Scientist: How do you cover a patch of leucines and valine bordered by acidic side chains, when burying a charge without a partner is costly? That is the problem this site poses on acyl carrier protein from Saccharomonospora.

The target is: MTTFGLEDLKRLLTSDSNTGDGSEITESSLTDEFTELGYDSLALLELVSKVEREFGIKLPDDALENMLTPKSTVDYISARIAEKEENRT

The starting 89-residue minibinder is: SLKMAIEIADALILRAYNAPPEDYPSLIPLFVLLFRMYRRLGMSSDLVKKMKEKLPEKYETIMNMIMEEIEEQGDEDLLKDVKEAYPNN

Colleague: The binder's first helix lies against target Leu42, Leu45 and Leu64, while its second crosses Leu45 and Val48 toward the target loop bearing Asp61 and Asp62. Every structure and effect on binding here is a computational prediction, not a measurement. Each round is compared with the parent, the best design so far.

Scientist: After Arg15His+Arg40His, does the binder hold the target more or less avidly?

Colleague: Apparently neither; predicted binding is about the same, so the parent stays. Binder position 15 loses its salt bridge to target Glu46, and position 40 its bridge to Asp62, but both histidines still make contact. New bridges, from binder Arg36 to target Asp61 and binder Asp75 to target Lys58, may compensate.

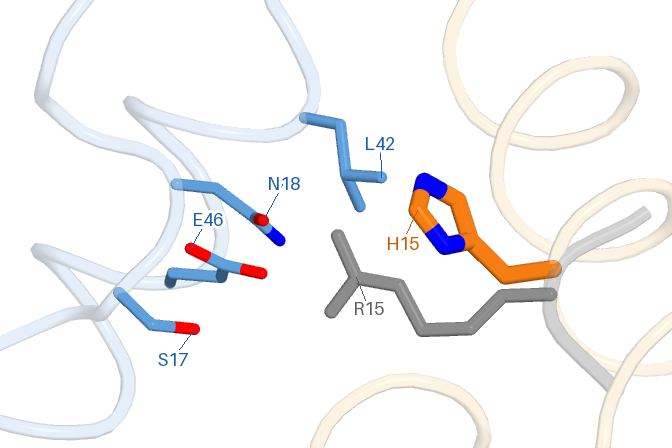
Arg15His near target Leu42 and Glu46, with the old side chain gray, the new one orange and target residues blue. Each close-up shows one of several predicted models, with close polar atoms joined by dashes; a bond that most other predictions lack is treated as absent in the text.

Scientist: Is Ile8Ser+Gln73Tyr a poorer binder than the parent?

Colleague: No, it is predicted to be equivalent, and isn't kept. In the first helix, serine only grazes target Ser41, Leu42 and Leu45, where isoleucine fits closely. Tyr73, in the binder's fourth helix, gains contact with target Lys58, and the same new bridges appear, perhaps offsetting the loss.

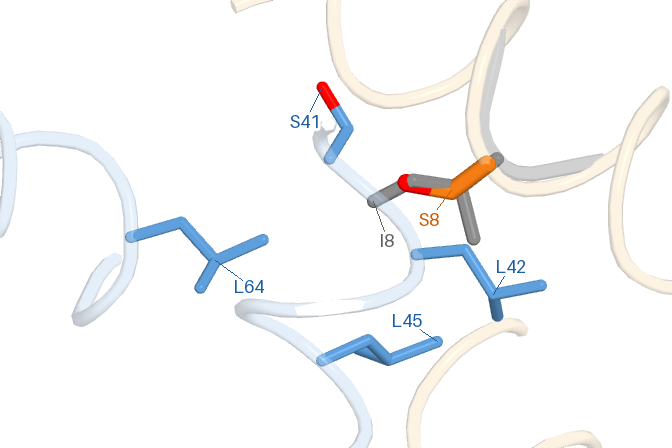
Ile8Ser beside target Ser41, Leu42, Leu45 and Leu64.

Scientist: Is Leu12Ala+Arg40Gln bad news for binding?

Colleague: Yes, predicted binding suffers badly, and no reliable complex emerges. In the parent, Leu12 covers target Leu42 and Arg40 pairs with target Asp62. Since histidine is tolerated at 40, I suspect the shortened leucine, though it isn't tested alone.

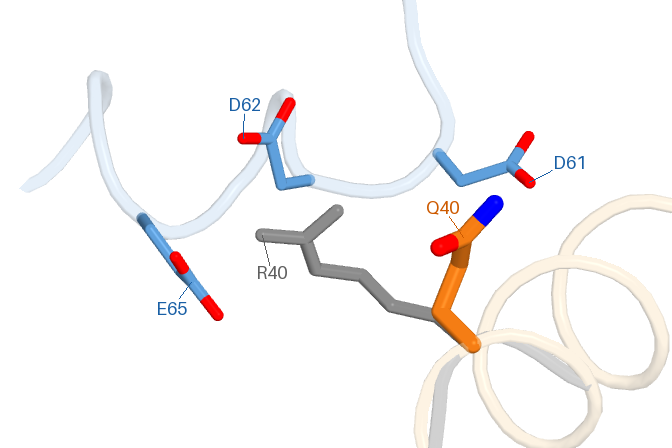
Arg40Gln overlaid on the parent's pose, near target Asp61, Asp62 and Glu65.

Scientist: Is Arg15Lys+Arg40Ala likely to be harmful?

Colleague: No, it is predicted to be neutral, and the parent stays. Lysine hardly reaches target Glu46, and alanine only brushes Asp61. Binder Arg36 again picks up target Asp61 and the Leu59 backbone, so the original bridges from 15 and 40 look replaceable.

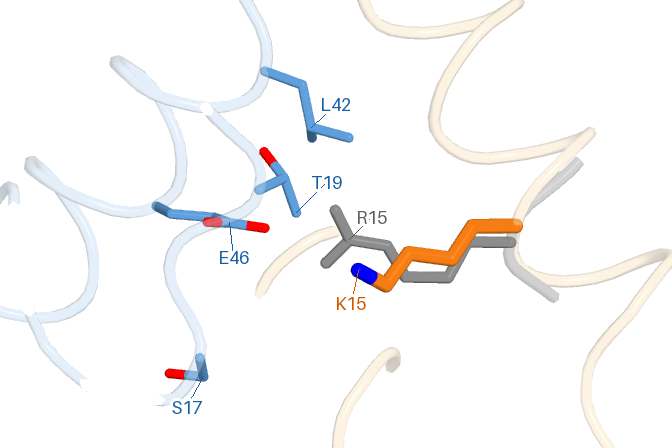
Arg15Lys near target Leu42 and Glu46.

Scientist: Is Leu33Phe+Arg40Leu worse at binding than the parent?

Colleague: No, it is predicted to be better, and becomes the new parent. Both changes sit in the second helix. Phe33 keeps leucine's contacts with target Leu45 and Val48 and trades Ser49 for Asp61; its broad ring may fill this nonpolar patch more fully. Leu40 gives up the salt bridge but rests against target Asp61 and Asp62. Binder Arg36 gains its bonds to target Asp61 and Leu59, and binder Asp75 pairs with target Lys58. Those also appear in neutral rounds, so they can't be the whole explanation, and neither change earns sole credit.

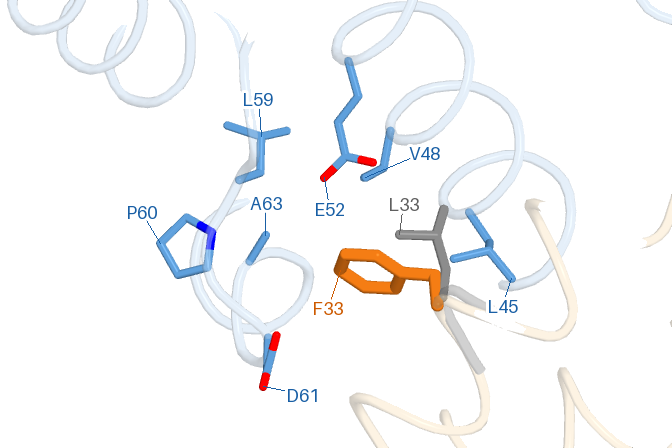
Leu33Phe among target Leu45, Val48, Glu52 and Asp61.

Scientist: Is Ser1Arg+Phe33Met worth synthesizing if I want tighter binding?

Colleague: No, it is expected to bind worse. At the binder's N-terminus, a salt bridge to target Glu65 replaces a backbone hydrogen bond. Flexible methionine touches target Ser49 instead of Asp61, as leucine does. Binder Ile8 also loses target Leu42 and Leu45, and Arg36 loses target Glu52, suggesting a looser fit overall.

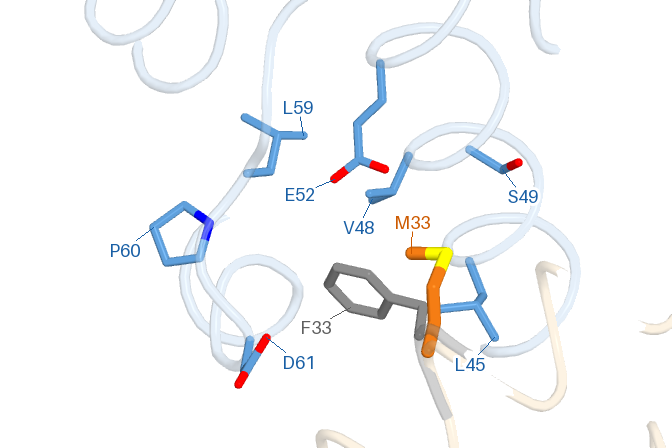
Phe33Met near target Leu45, Val48, Ser49 and Asp61.

Scientist: After Leu30Trp+Leu40Ala, is binding more or less avid?

Colleague: Far less, by prediction, with no dependable placement of the binder. The parent's Leu30, in the second helix, sits against target Leu45 and Glu46, where tryptophan may be too bulky. Alanine could also sacrifice Leu40's contacts with the target's acidic loop.

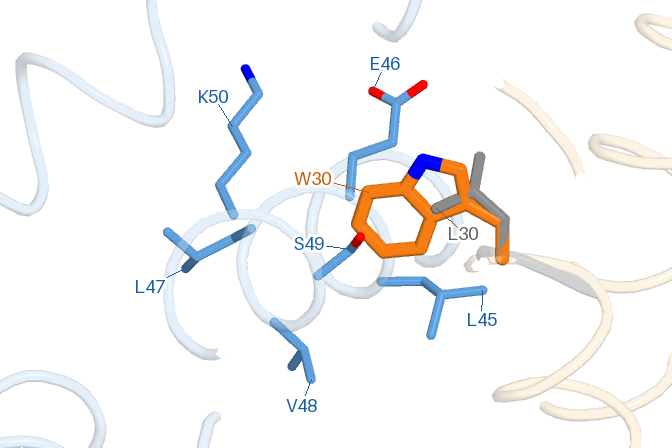
Leu30Trp overlaid on the parent's pose, near target Leu45, Glu46 and Ser49.

Scientist: Does Pro29Gln+Asp75Glu make a poorer binder?

Colleague: No, an equivalent one as modelled, so the parent stands. Binder position 29 only skims target Ser49 with either residue. In a binder loop, Glu75 preserves aspartate's salt bridge to target Lys58, which seems to accept either length of acid.

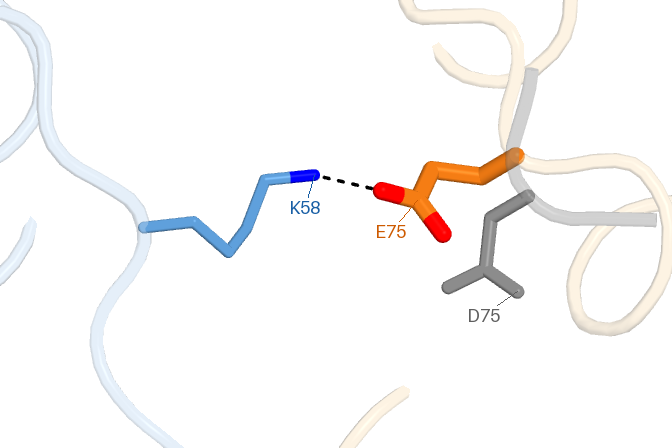
Asp75Glu beside target Lys58.

Scientist: Does Glu7Gln+Phe33Gln spell trouble for binding?

Colleague: Yes, computed binding falls sharply. In the first helix, position 7 loses its hydrogen bond to target Ser41. Gln33 keeps target Leu45 and hydrogen-bonds to Glu52, but lets go of Val48 and Asp61, while binder Arg36 loses the target's Leu59 backbone. A polar amide is probably a poor cover for this greasy surface.

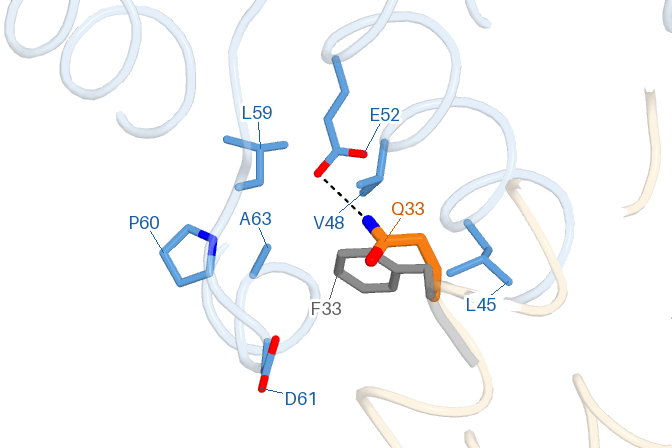
Phe33Gln near target Leu45, Val48, Glu52 and Asp61.

Scientist: Is Ala11Ile+Phe33Tyr likely to do harm?

Colleague: Yes, considerable harm is predicted. Ile11, in the first helix, touches target Leu42 as alanine does, though binder Ile8 loses that contact. Tyr33 retains the ring's partners, adds target Leu64 and hydrogen-bonds to the Pro60 and Ala63 backbone. These contacts don't readily explain the drop; crowding at 11 or the cost of burying a hydroxyl might.

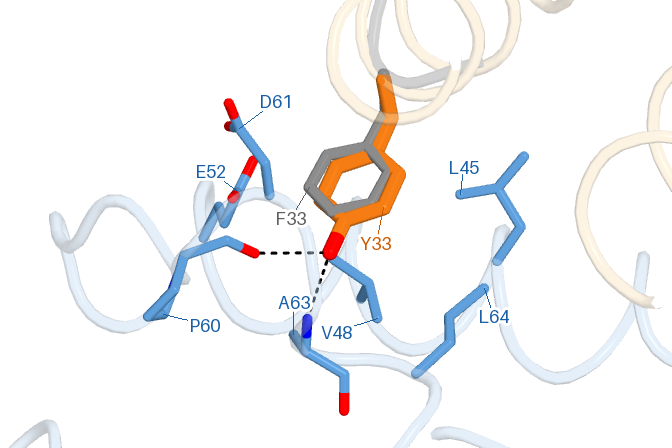
Phe33Tyr among target Leu45, Val48, Pro60, Ala63 and Leu64.

Scientist: Does Ser1Asn+Phe33Val bind worse than the parent?

Colleague: Yes, worse in the prediction. Binder position 1 loses its backbone hydrogen bond to target Glu65. Valine still meets target Leu45 and Val48 but no longer Asp61, and binder Arg36 loses its bond to target Leu59. Valine may be too short to span the patch.

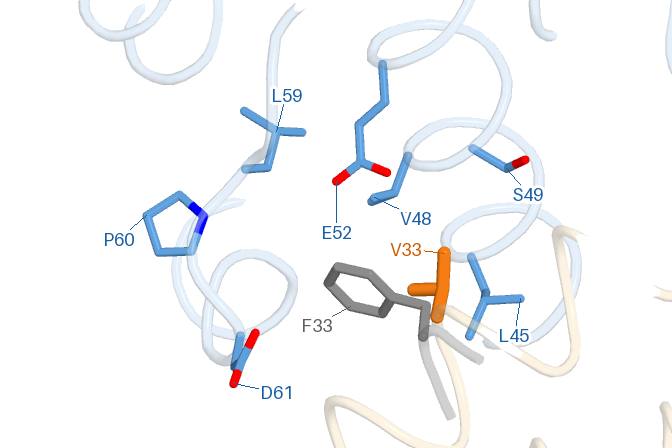
Phe33Val near target Leu45, Val48 and Asp61.

Scientist: For tighter binding, would Arg36Met+Leu40Tyr be worth making?

Colleague: No, weaker binding is expected. From the second helix, Arg36 bridges target Glu52 and Asp61, lies against Lys58 and hydrogen-bonds to the Leu59 backbone. Methionine, uncharged and without a side-chain donor, merely touches Asp61. Binder Tyr40 keeps target Asp61 but loses Asp62, which may contribute.

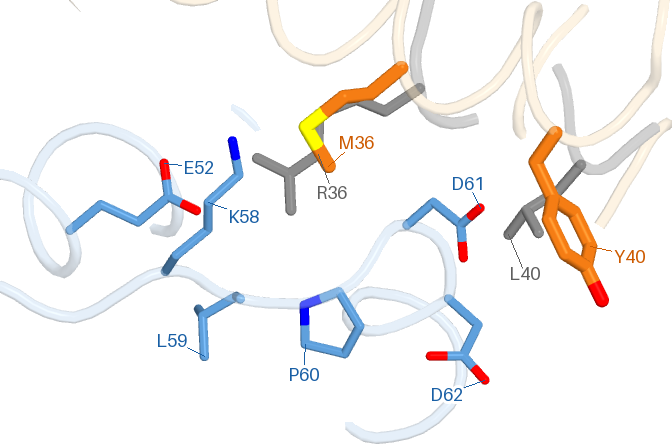
Arg36Met+Leu40Tyr facing target Glu52, Lys58, Leu59, Asp61 and Asp62.

Scientist: With Ile8Val+Arg36Leu, does it bind more or less avidly?

Colleague: Much less, the prediction says, and the docking is too uncertain to read. Valine shortens the side chain facing target Ser41, Leu42 and Leu45, while leucine cannot supply arginine's polar bonds. Given the earlier tolerance of serine at 8, position 36 is the likelier cause.

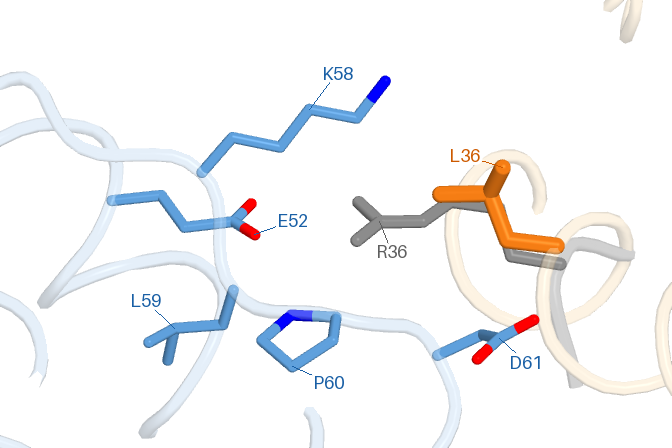
Arg36Leu near target Glu52, Lys58, Leu59 and Asp61.

Scientist: Is Glu7Met+Arg36Leu a poorer binder than the parent?

Colleague: Yes, far poorer as computed, again without a trustworthy arrangement. Methionine removes the carboxylate that hydrogen-bonds to target Ser41. Arg36Leu fares badly with different companions, which strengthens the suspicion against it without isolating it.

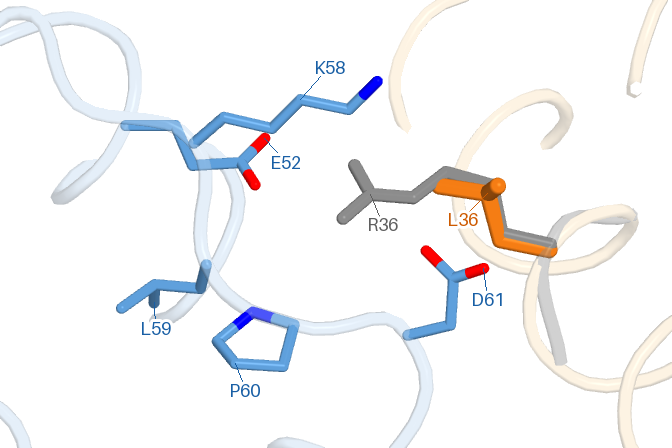
Arg36Leu overlaid on the parent's pose, near target Glu52, Leu59 and Asp61.

Scientist: Frankly, is Arg36Lys+Leu40Ile bad news?

Colleague: Yes, modelled binding suffers. Both new side chains touch only target Asp61, so Arg36's bridges and backbone bond vanish, along with Leu40's contact with target Asp62. Positive charge alone seems insufficient: arginine's flat guanidinium can donate hydrogen bonds across a wider span than lysine's amine.

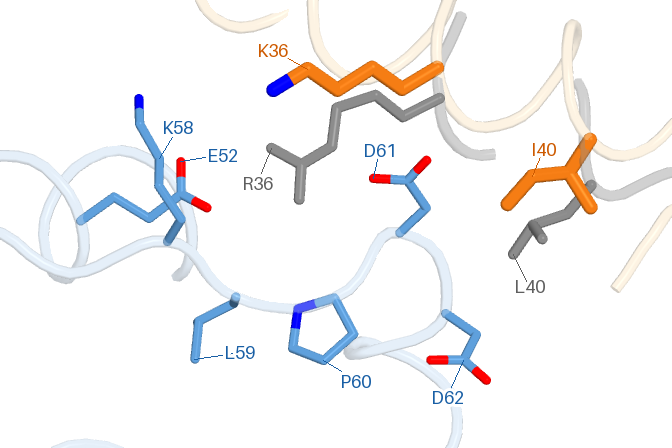
Arg36Lys+Leu40Ile facing target Glu52, Leu59, Asp61 and Asp62.

Scientist: Would Leu12Asn+Arg39Phe be harmful to binding?

Colleague: Yes, it is predicted to be very harmful, leaving no convincing binding mode. Asparagine puts a polar group where binder Leu12 covers target Leu42, and phenylalanine cannot keep the salt bridge from second-helix Arg39 to target Asp61. Either could matter, though both replacements of Leu12 accompany large losses.

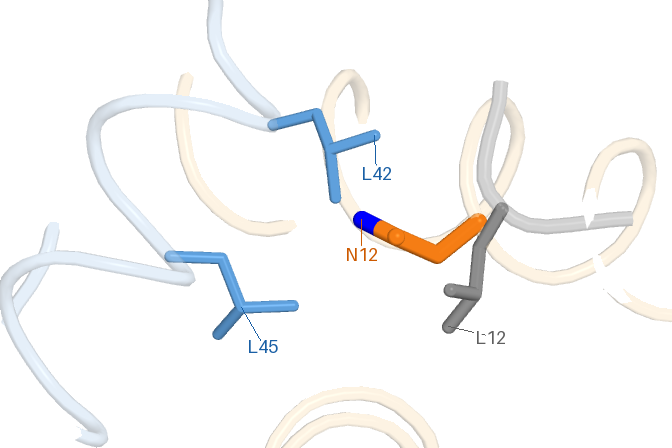
Leu12Asn overlaid on the parent's pose, beside target Leu42 and Leu45.

Scientist: Is Met37Lys+Leu40His worse at binding the target?

Colleague: Yes, it is predicted to be much worse. Position 37, in the second helix, exchanges packing against target Leu64 for a salt bridge to Glu65, and His40 makes no consistent contact. Binder Ile8 loses target Leu42 and Leu45, and Phe33 loses target Val48. The new charge pair apparently cannot repay the lost packing.

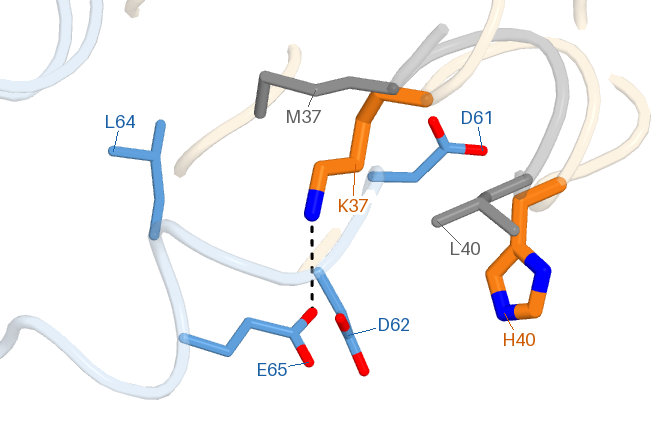
Met37Lys+Leu40His near target Asp61, Asp62, Leu64 and Glu65.

Scientist: Is Leu2Arg+Pro87Ala worth synthesizing for tighter binding?

Colleague: Yes, likely so: predicted binding improves, and both changes are kept. Neither position, in the first and fifth helices respectively, contacts the target steadily before or after, and binder Glu7 even loses its hydrogen bond to target Ser41. The contacts don't explain the gain. Alanine might steady its helix, or arginine might complement the acidic target from a distance.

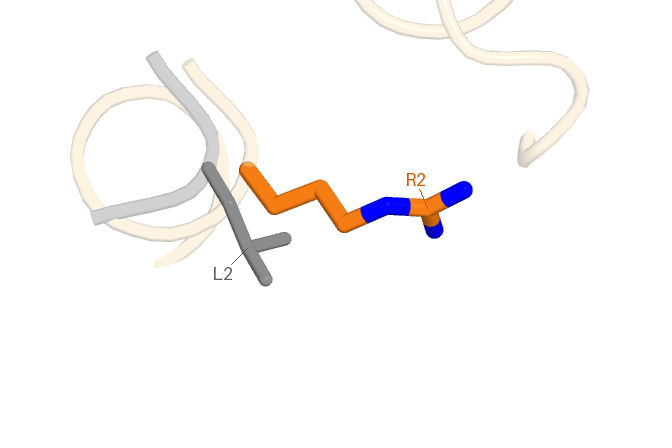
Leu2Arg, with no target residue close enough to be drawn.

Scientist: Which design comes out best overall?

Colleague: The one carrying Leu2Arg+Leu33Phe+Arg40Leu+Pro87Ala. It is predicted to bind far better than the starting design, with a confidently modelled interface.

Its sequence is: SRKMAIEIADALILRAYNAPPEDYPSLIPLFVFLFRMYRLLGMSSDLVKKMKEKLPEKYETIMNMIMEEIEEQGDEDLLKDVKEAYANN

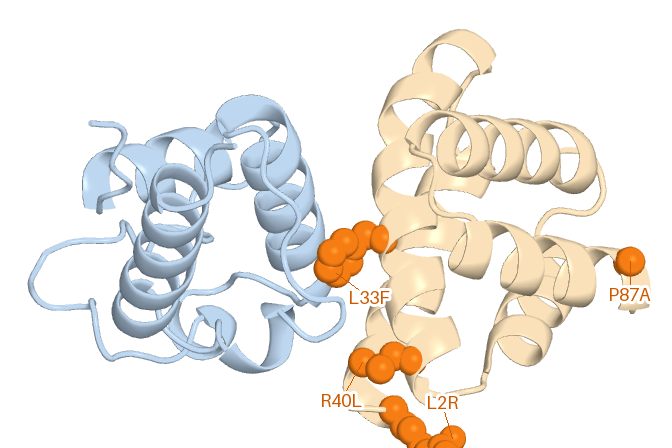
The final complex, with the target pale blue, the binder pale orange and side chains that differ from the start as orange spheres.

Scientist: So what does this target want from a binder?

Colleague: The changes come in pairs, so individual preferences are inferences. The predictions favor a nonpolar core: binder Leu12 and a small Ala11 against target Leu42, Leu30 and Phe33 over target Leu45, with the ring also covering Val48, and Met4 and Met37 against target Leu64. Beside it, they favor arginine at binder 36, joining target Glu52, Asp61 and the Leu59 backbone. Leucine at binder 40 suits the acidic loop, and either acid at 75 pairs with target Lys58, while binder positions 8, 15 and 29 look more forgiving.

They disfavor shrinking Leu12 or making it polar, tryptophan at 30, lysine at 37, and replacing Phe33 or Arg36, even with close relatives like tyrosine and lysine. An added hydrogen bond or salt bridge looks like a poor trade when it disturbs the nonpolar packing.